# Designing an antibody against a Nostocales RCK domain

An aspartate sits in a short loop between two strands, a negative charge beside a largely hydrophobic surface. It belongs to our target, an RCK C-terminal domain-containing protein from Nostocales. What should an antibody offer such a site?

Target sequence, possibly one domain of the protein: MALGLTSVKITLNSCHCGMVLTTLQLPEKCLVMGIVRDNLLILASAEPIIWYGDYVLAIALSQALVPALKVALNKKHPIHYSHKECFIKNLTIRQ

Starting antibody Fv: VH: QVQLVQSGAEVKKPGSSVKVSCKASGGSLLFYSFHWVRQAPGQGLEWMGGIILIIDKTDYNQRFKGRVTITADESTSTAYMELSSLRSEDTAVYYCARATIDGDPPAHADYWGQGTLVTVSS VL: DIVMTQTPLSLSVTPGQPASISCRSSQSLVGSRGKSFLHWYLQKPGQSPQLLIYFASYRYSGVPDRFSGSGSGTDFTLKISRVEAEDVGVYYCMQGYQAPYTFGQGTKLEIK

Computed backbone of the complex, before any changes:
Amino acid sequence: MALGLTSVKITLNSCHCGMVLTTLQLPEKCLVMGIVRDNLLILASAEPIIWYGDYVLAIALSQALVPALKVALNKKHPIHYSHKECFIKNLTIRQ
Amino acid sequence: QVQLVQSGAEVKKPGSSVKVSCKASGGSLLFYSFHWVRQAPGQGLEWMGGIILIIDKTDYNQRFKGRVTITADESTSTAYMELSSLRSEDTAVYYCARATIDGDPPAHADYWGQGTLVTVSS
Amino acid sequence: DIVMTQTPLSLSVTPGQPASISCRSSQSLVGSRGKSFLHWYLQKPGQSPQLLIYFASYRYSGVPDRFSGSGSGTDFTLKISRVEAEDVGVYYCMQGYQAPYTFGQGTKLEIK
């Protein structure tokens, strides 16, 4: 079974900005590998905090899961949203 | 042991293009960045651009104004650099170099190809 | 672009004597994890460049311990405690912090 390796660049409006990488909610049979920051790989075992400009690396256990994995990794703050819908809003607003 | 083996020397006319290959013997491209560095006769080193396959990121030195295209083929462990609209000042030795992207060890160019001389003359 | 300035551009050294090469960057090379993205290369006559020192102070595998690097931020030094004939070539510092990555002008080391 071919693995679906995926990377997504984190933007300031990402719902994942400010989260610990290993706490991301991914579809079943998908897992994080790490991030690339400053062109250096930081493995998930180091439990890095995701920041804008990072590339999040993740694997889907089959190619059929890759679209769902990309959607999860690309989750953004909506134009109109509440604080309960995305934890990143607190970090962005309160900084 | 990883070796980077580049394609052979080329003689080109102004206005044409050249594509140089860099094959990584016994190694994968996936967790490395690959860079192209050129050296004109008697001159220093000039970074042209690089690629990181795992994040699909390519960066170019803007001095080349889009004349450089860097690609890689993981299935053949080969990186490529194409330089278009060749001029006489593009006469140089072109090196490929591998850099690890692992934070431990740090990113740095640890293996270099043997170099490919490209001569641009009428 | 980050400008890398090496001094001196040429050295002539008696075997067994020390040598020192300075490299200065036009802006800080300190990344988000506190390391300076400054690397030293040697290009021996007729050869490809080879890595000596990475992240300012770490010796690459197989590099003799007479080579050492120091510095942080914008000011860096490569030292050779006892120069040998095999050390002849051109030394380059290079910043890997921000594209376009840039090299110093090179320092040619010769034996007297």

Every verdict on binding here is computed from predicted structures, with nothing measured. Numbering runs sequentially along each chain. Antibody residues are marked VH or VL, and unmarked residues are the target's.

Initially, VL Ser32 hydrogen-bonds to that aspartate, Asp38, while VH Lys57 and VL Tyr101 bond to Asn39. VH Ile54 and Ile55 lie against the strands, and CDR-H3 pairs its backbone with that of Leu41.

## VH Ala107Lys + VL Arg33Ile + VL Tyr97Arg

What happens if CDR-H3 and CDR-L3 gain positive charges while CDR-L1 loses one? Predicted affinity increases, and this candidate becomes the best design so far.

VL Arg97 forms a salt bridge with Asp38, where tyrosine made no lasting contact. VL Ile33 rests on Leu40, whereas arginine met Ile42. VH Lys107 gives up alanine's contact with Leu40, and VH Gly103 loses its backbone bond to Leu41. The charge pairing plausibly drives the gain, though no mutation is tested alone.

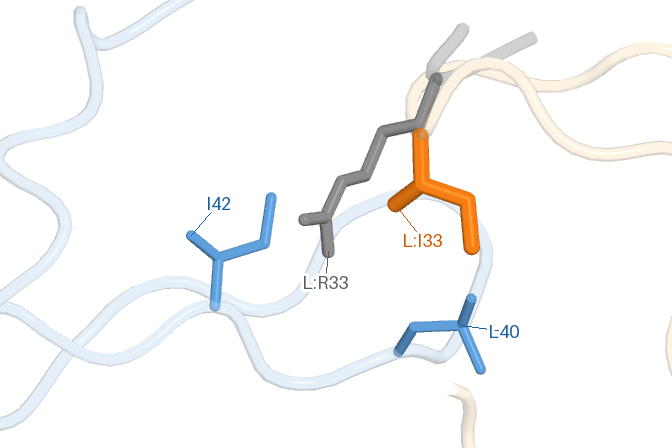
VL Arg33Ile is shown with the old side chain gray, the new one orange, and target Leu40 and Ile42 blue. Throughout, dashed lines are the polar contacts of just the one model drawn; only those that persist from model to model count as bonds in the text.

## VH Ile54Met + VH Asp102Leu

Do methionine in CDR-H2 and leucine in CDR-H3 suit the strands? The pair is predicted to be harmless, with no gain, and is not kept. VH Met54 retains Leu57 but loses Leu5 and a backbone hydrogen bond to Ser7. VH Leu102 adds Leu43 to its Leu41 contact, so gains and losses may cancel.

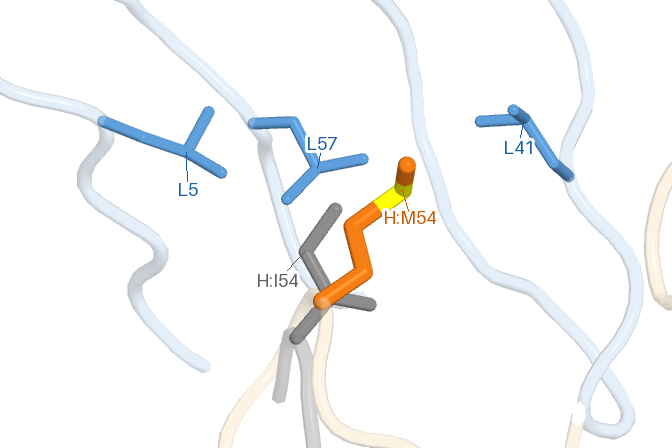
VH Ile54Met appears with target Leu5, Leu41 and Leu57.

## VH Ala109Ile + VL Lys35Tyr + VL Arg97Tyr

What if VL position 97 returns to tyrosine, alongside two mutations outside the contact surface? Predicted affinity decreases, so the candidate is dropped. The Asp38 salt bridge disappears, as does CDR-L1 packing against Arg37 and Leu40. Neither VH Ile109 nor VL Tyr35 engages the target, making the missing arginine the likeliest cause.

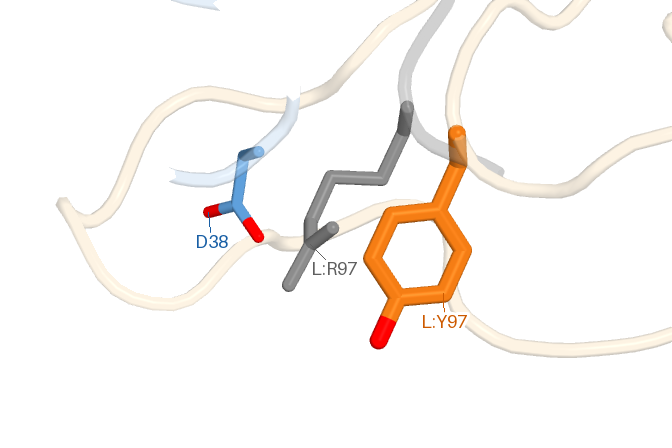
VL Arg97Tyr is drawn beside target Asp38.

## VH Phe31Trp + VL Gly31Asp + VL Phe55Trp

How do larger rings in CDR-H1 and CDR-L2 fare with an aspartate in CDR-L1? Together they are predicted to be harmful and are discarded. VH Trp31 reaches Met33 as well as Leu41, and VL Trp55 stays on Leu40. However, VL Ser32 loses Arg37 and its backbone bond to Asp38, and VL Ile33 leaves Leu40. Placing an acid near Asp38 may unsettle CDR-L1.

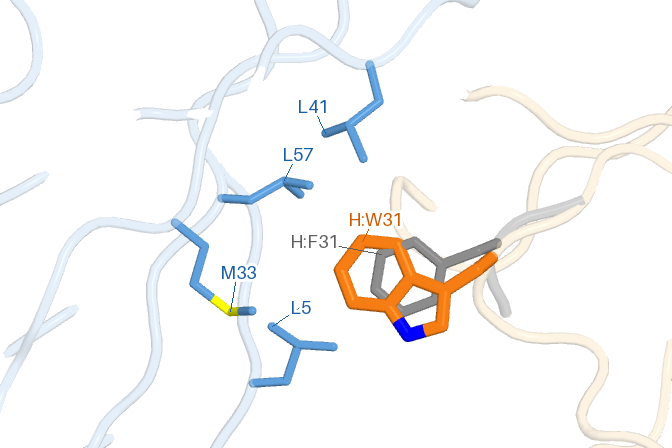
VH Phe31Trp appears with target Leu5, Met33, Leu41 and Leu57.

## VL Ile33Asp + VL Ser36Asn

Can CDR-L1 take an aspartate and an asparagine here? Predicted affinity holds steady, and the best design so far stands. VL Asp33 gives up Leu40 and VL Ser32 leaves Arg37, while VL position 36 remains out of contact. Those packing interactions therefore look dispensable.

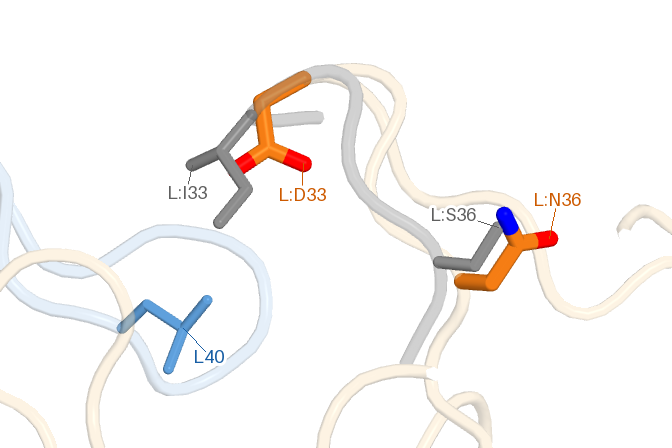
VL Ile33Asp + VL Ser36Asn are shown with target Leu40.

## VH Ile54Gln + VH Ile55Val + VL Gly31Lys

What follows when the CDR-H2 isoleucines become glutamine and valine, and CDR-L1 gains a lysine? Predicted affinity decreases sharply, and nothing is kept. The isoleucines had covered Leu5, Leu57, Val36 and Tyr55, while VL Gly31 grazed Asp38. Reduced hydrophobic cover could be responsible, but the new complex is too uncertain for its contacts to be read.

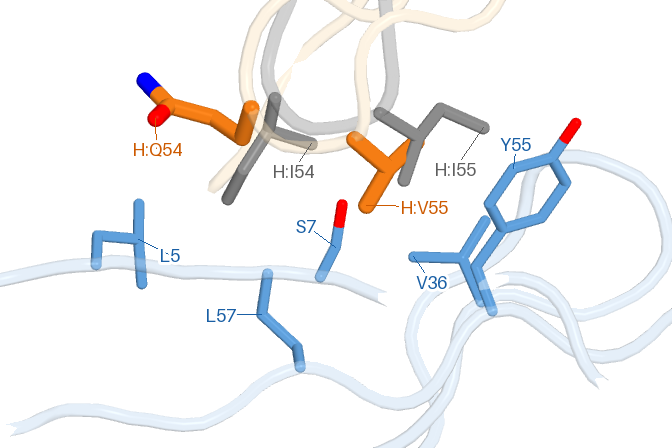
VH Ile54Gln + VH Ile55Val appear with target Leu5, Ser7, Val36, Tyr55 and Leu57.

## VH Thr100Ser + VL Gly96Ser

Does a serine in each CDR3 make a difference? The pair is predicted to be helpful, and both mutations are carried forward. Neither position holds a stable contact with the target before or after, so contacts do not explain the gain.

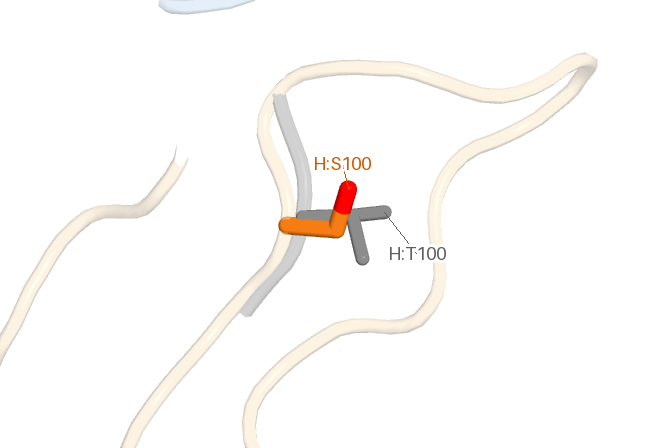
VH Thr100Ser is shown with no target residue near enough to draw.

## VH Gly103Ala + VH His108Tyr

What do alanine and tyrosine bring to CDR-H3? They are predicted to be harmful together and are left behind. Unlike the glycine, VH Ala103 touches Leu40 and bonds to the Leu41 backbone. Yet VH Ile101 loses Asn39, VH Asp102 loses Leu41, and VH Pro106 loses Leu40. VH position 108 stays out of contact, though its tyrosine might reshape the loop.

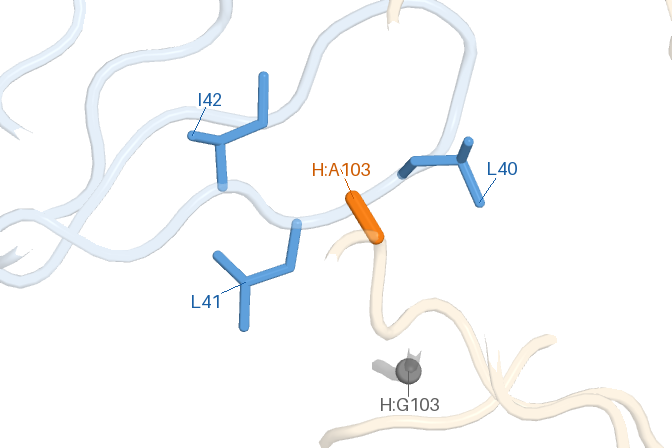
VH Gly103Ala appears with target Leu40, Leu41 and Ile42, the old binder overlaid on the new pose.

## VH Gly103Ala + VH Ala109Ile

And if the same alanine comes with VH Ile109? Predicted affinity is essentially unchanged, so neither is adopted. VH Ala103 again bonds to Leu41 and now touches both Leu40 and Ile42, while VH Ile109 makes no contact. Packing lost by VH Ile101, VH Asp102 and VL Phe55 may offset this. The comparison casts suspicion on the previous candidate's VH Tyr108.

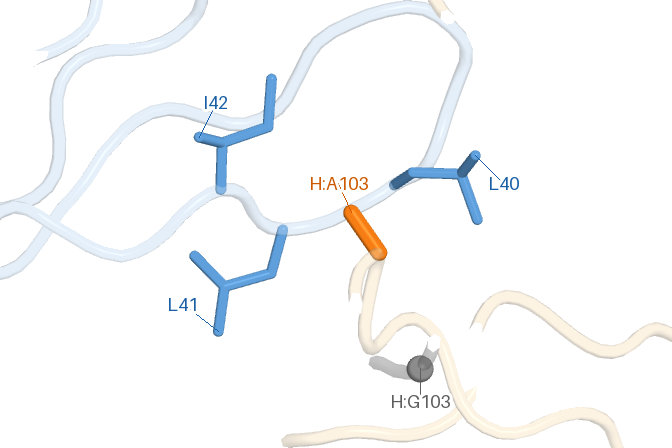
VH Gly103Ala is drawn by target Leu40, Leu41 and Ile42, with the old binder superimposed.

## VH Gly103Ala + VH Ala109Ile + VL Ser36Asn

Does adding a CDR-L1 asparagine to that pair shift the balance? The trio is predicted to be merely harmless, leaving the best design so far in place. The same contacts come and go, and VL Asn36, like serine, does not engage the target.

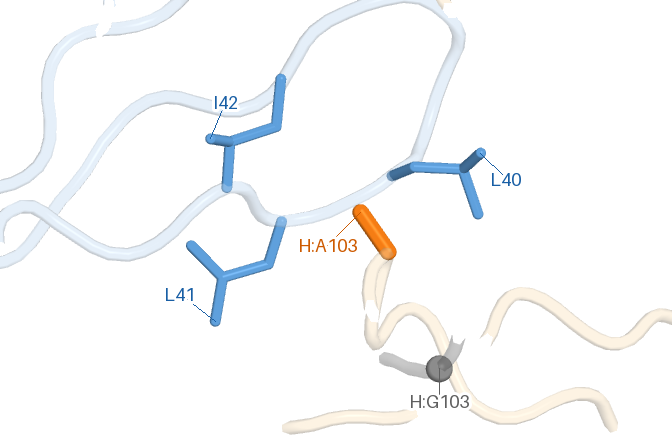
Target Leu40, Leu41 and Ile42 accompany VH Gly103Ala in an overlay of the old and new binders.

## VH Ile55Tyr + VL Arg97Lys

How about a ring in CDR-H2 and a different positive charge in CDR-L3? This candidate is predicted to be very harmful and is rejected. VH Ile55 had nestled against Ser7, Val36 and Tyr55, and VL Arg97 had paired with Asp38. Tyrosine might crowd its patch, or lysine might pair less well, but no reliable binding geometry emerges to tell us.

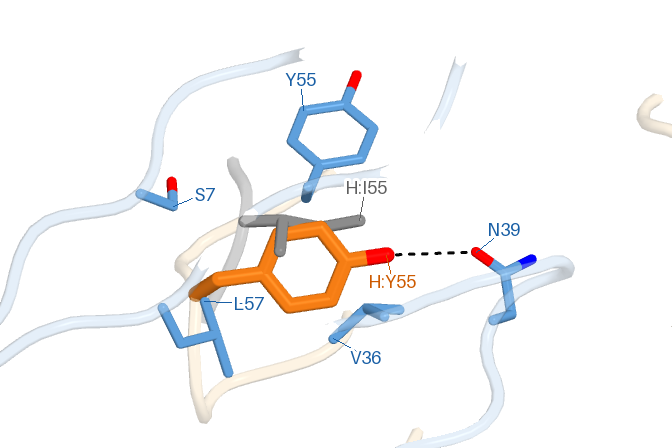
VH Ile55Tyr appears with target Ser7, Val36, Asn39, Tyr55 and Leu57.

## VH Leu30Met + VH Ile55Val + VH Ile101His

What comes of replacing an aliphatic residue in each VH CDR? Predicted affinity decreases steeply, and all three mutations are dropped. VH Met30 meets Leu5 more fully, and VH His101 bonds to the Asn39 backbone but stops packing against Leu41. VH Val55 loses Ser7, VH Ile54 loses Leu5, and VH Lys57 loses Asn39 and Tyr55.

Each candidate altering VH Ile55 has fared very poorly, suggesting a close fit there, although other mutations always came along.

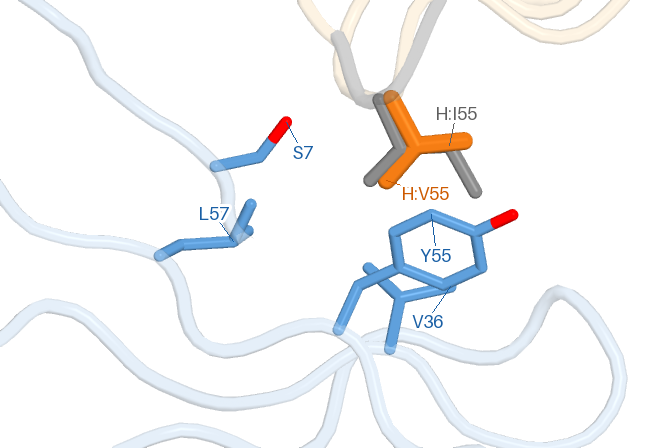
VH Ile55Val is shown with target Ser7, Val36, Tyr55 and Leu57.

## VH Leu53Pro + VH Gly103Ala + VH Pro106Glu

What if VH Ala103 comes with a new proline in CDR-H2 and glutamate replacing one in CDR-H3? Predicted affinity increases, making this the best design so far. VH Ala103 bonds to the Leu41 backbone and rests on Leu40, which VH position 106 releases. VH position 53 stays out of contact. Since the alanine made these contacts earlier without a net gain, its partners may help through loop shape.

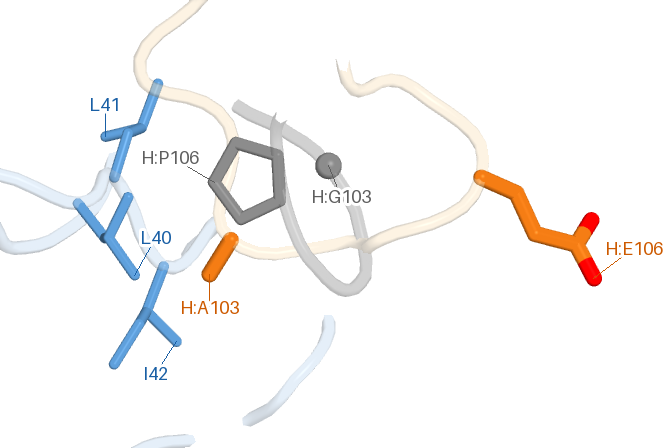
VH Gly103Ala + VH Pro106Glu appear with target Leu40, Leu41 and Ile42, the old binder overlaid.

## VH Lys57Thr + VH Asp102Met + VL Phe37His

How do threonine and histidine near the target's loop combine with methionine in CDR-H3? They are predicted to be harmful and are not retained. VH Met102 settles against Leu41 and Leu43, which aspartate only brushed. But VH Thr57 lacks lysine's hydrogen bond to Asn39, and VL His37 loses Asp38. Extra strand packing apparently cannot repay those loop contacts.

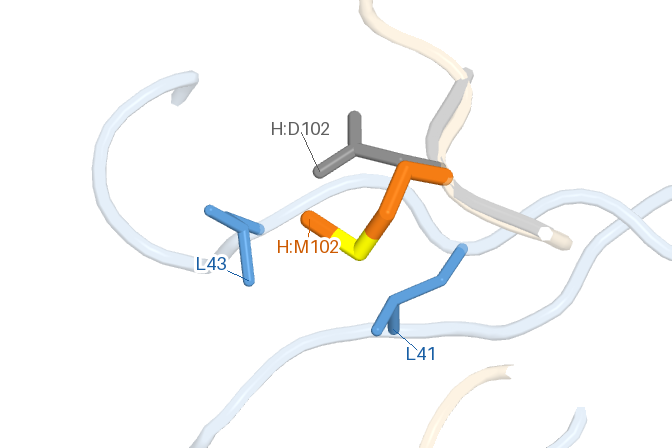
VH Asp102Met is drawn with target Leu41 and Leu43.

## VH Ala103Asp + VL Ser32Tyr

What happens when two small contact residues become aspartate and tyrosine? Predicted affinity decreases, so the pair is set aside. VL Tyr32 extends to Trp51 and Arg94 but forfeits serine's side-chain bond to Asp38. VH Asp103 loses the Leu41 backbone bond and puts a charge against hydrophobic Leu40. Either change could outweigh the wider reach.

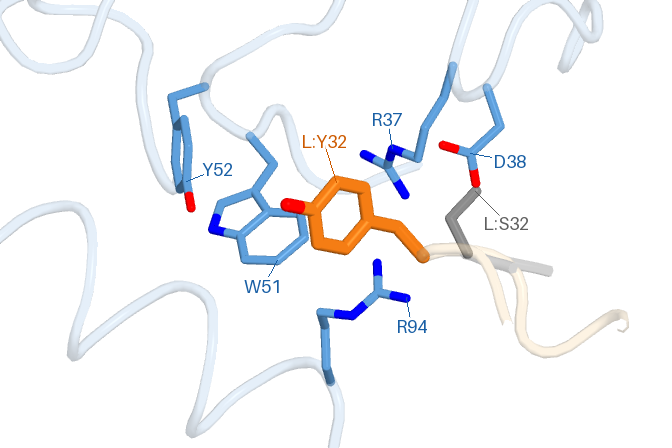
VL Ser32Tyr appears with target Arg37, Asp38, Trp51, Tyr52 and Arg94.

## VH Lys57Leu + VH Ile101Phe + VL Ile33Trp

Do leucine, phenylalanine and tryptophan suit these interface positions? The combination is predicted to be strongly harmful and is discarded. VH Phe101 adds Val36 and Leu40, and VL Trp33 adds Arg37 and Ile42. VH Leu57, however, only skims Asn39 and Tyr55, and its side chain cannot hydrogen-bond. That loss is a plausible cause, though the bulky rings may contribute.

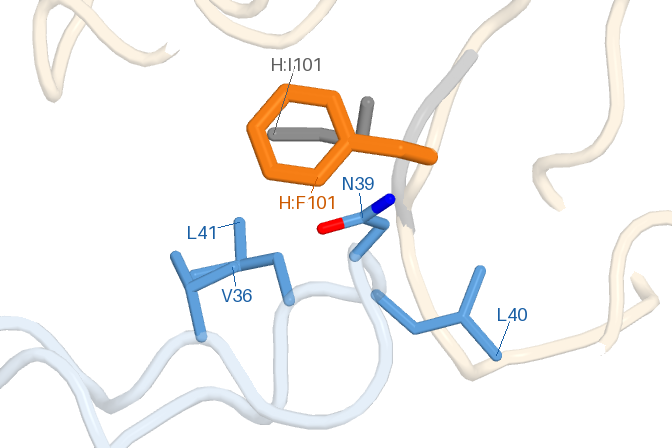
VH Ile101Phe is shown with target Val36, Asn39, Leu40 and Leu41.

## The resulting design

The overall best carries VH Leu53Pro + Thr100Ser + Gly103Ala + Pro106Glu + Ala107Lys and VL Arg33Ile + Gly96Ser + Tyr97Arg. Its predicted affinity is far above that of the start, and its interface is modelled with moderate confidence.

Final sequence: VH: QVQLVQSGAEVKKPGSSVKVSCKASGGSLLFYSFHWVRQAPGQGLEWMGGIIPIIDKTDYNQRFKGRVTITADESTSTAYMELSSLRSEDTAVYYCARASIDADPEKHADYWGQGTLVTVSS VL: DIVMTQTPLSLSVTPGQPASISCRSSQSLVGSIGKSFLHWYLQKPGQSPQLLIYFASYRYSGVPDRFSGSGSGTDFTLKISRVEAEDVGVYYCMQSRQAPYTFGQGTKLEIK

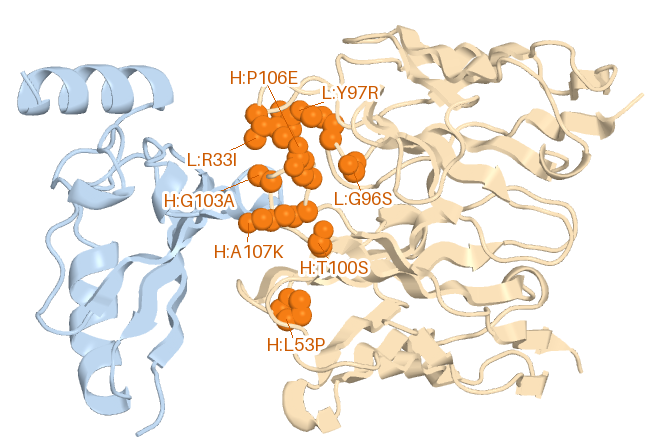
The whole complex shows the target in pale blue, the binder in pale orange and the mutated side chains as orange spheres.

## What does this target want?

At the target's loop, the predictions favor polar partners: VL Arg97 and VL Ser32 for Asp38, with VL Phe37 packed alongside, and VH Lys57 and VL Tyr101 for Asn39. On the strands, they favor aliphatic side chains: VH Ile54 over Leu5 and Leu57, and VH Ile55 against Ser7, Val36 and Tyr55. VH Ile101 and a small, uncharged VH Ala103 pair with the Leu41 backbone.

Because the mutations came in groups, individual roles remain inferences. Still, the predictions argue against resizing VH Ile55, surrendering polar bonds to Asp38 or Asn39, or adding bulky rings simply to touch more of the target.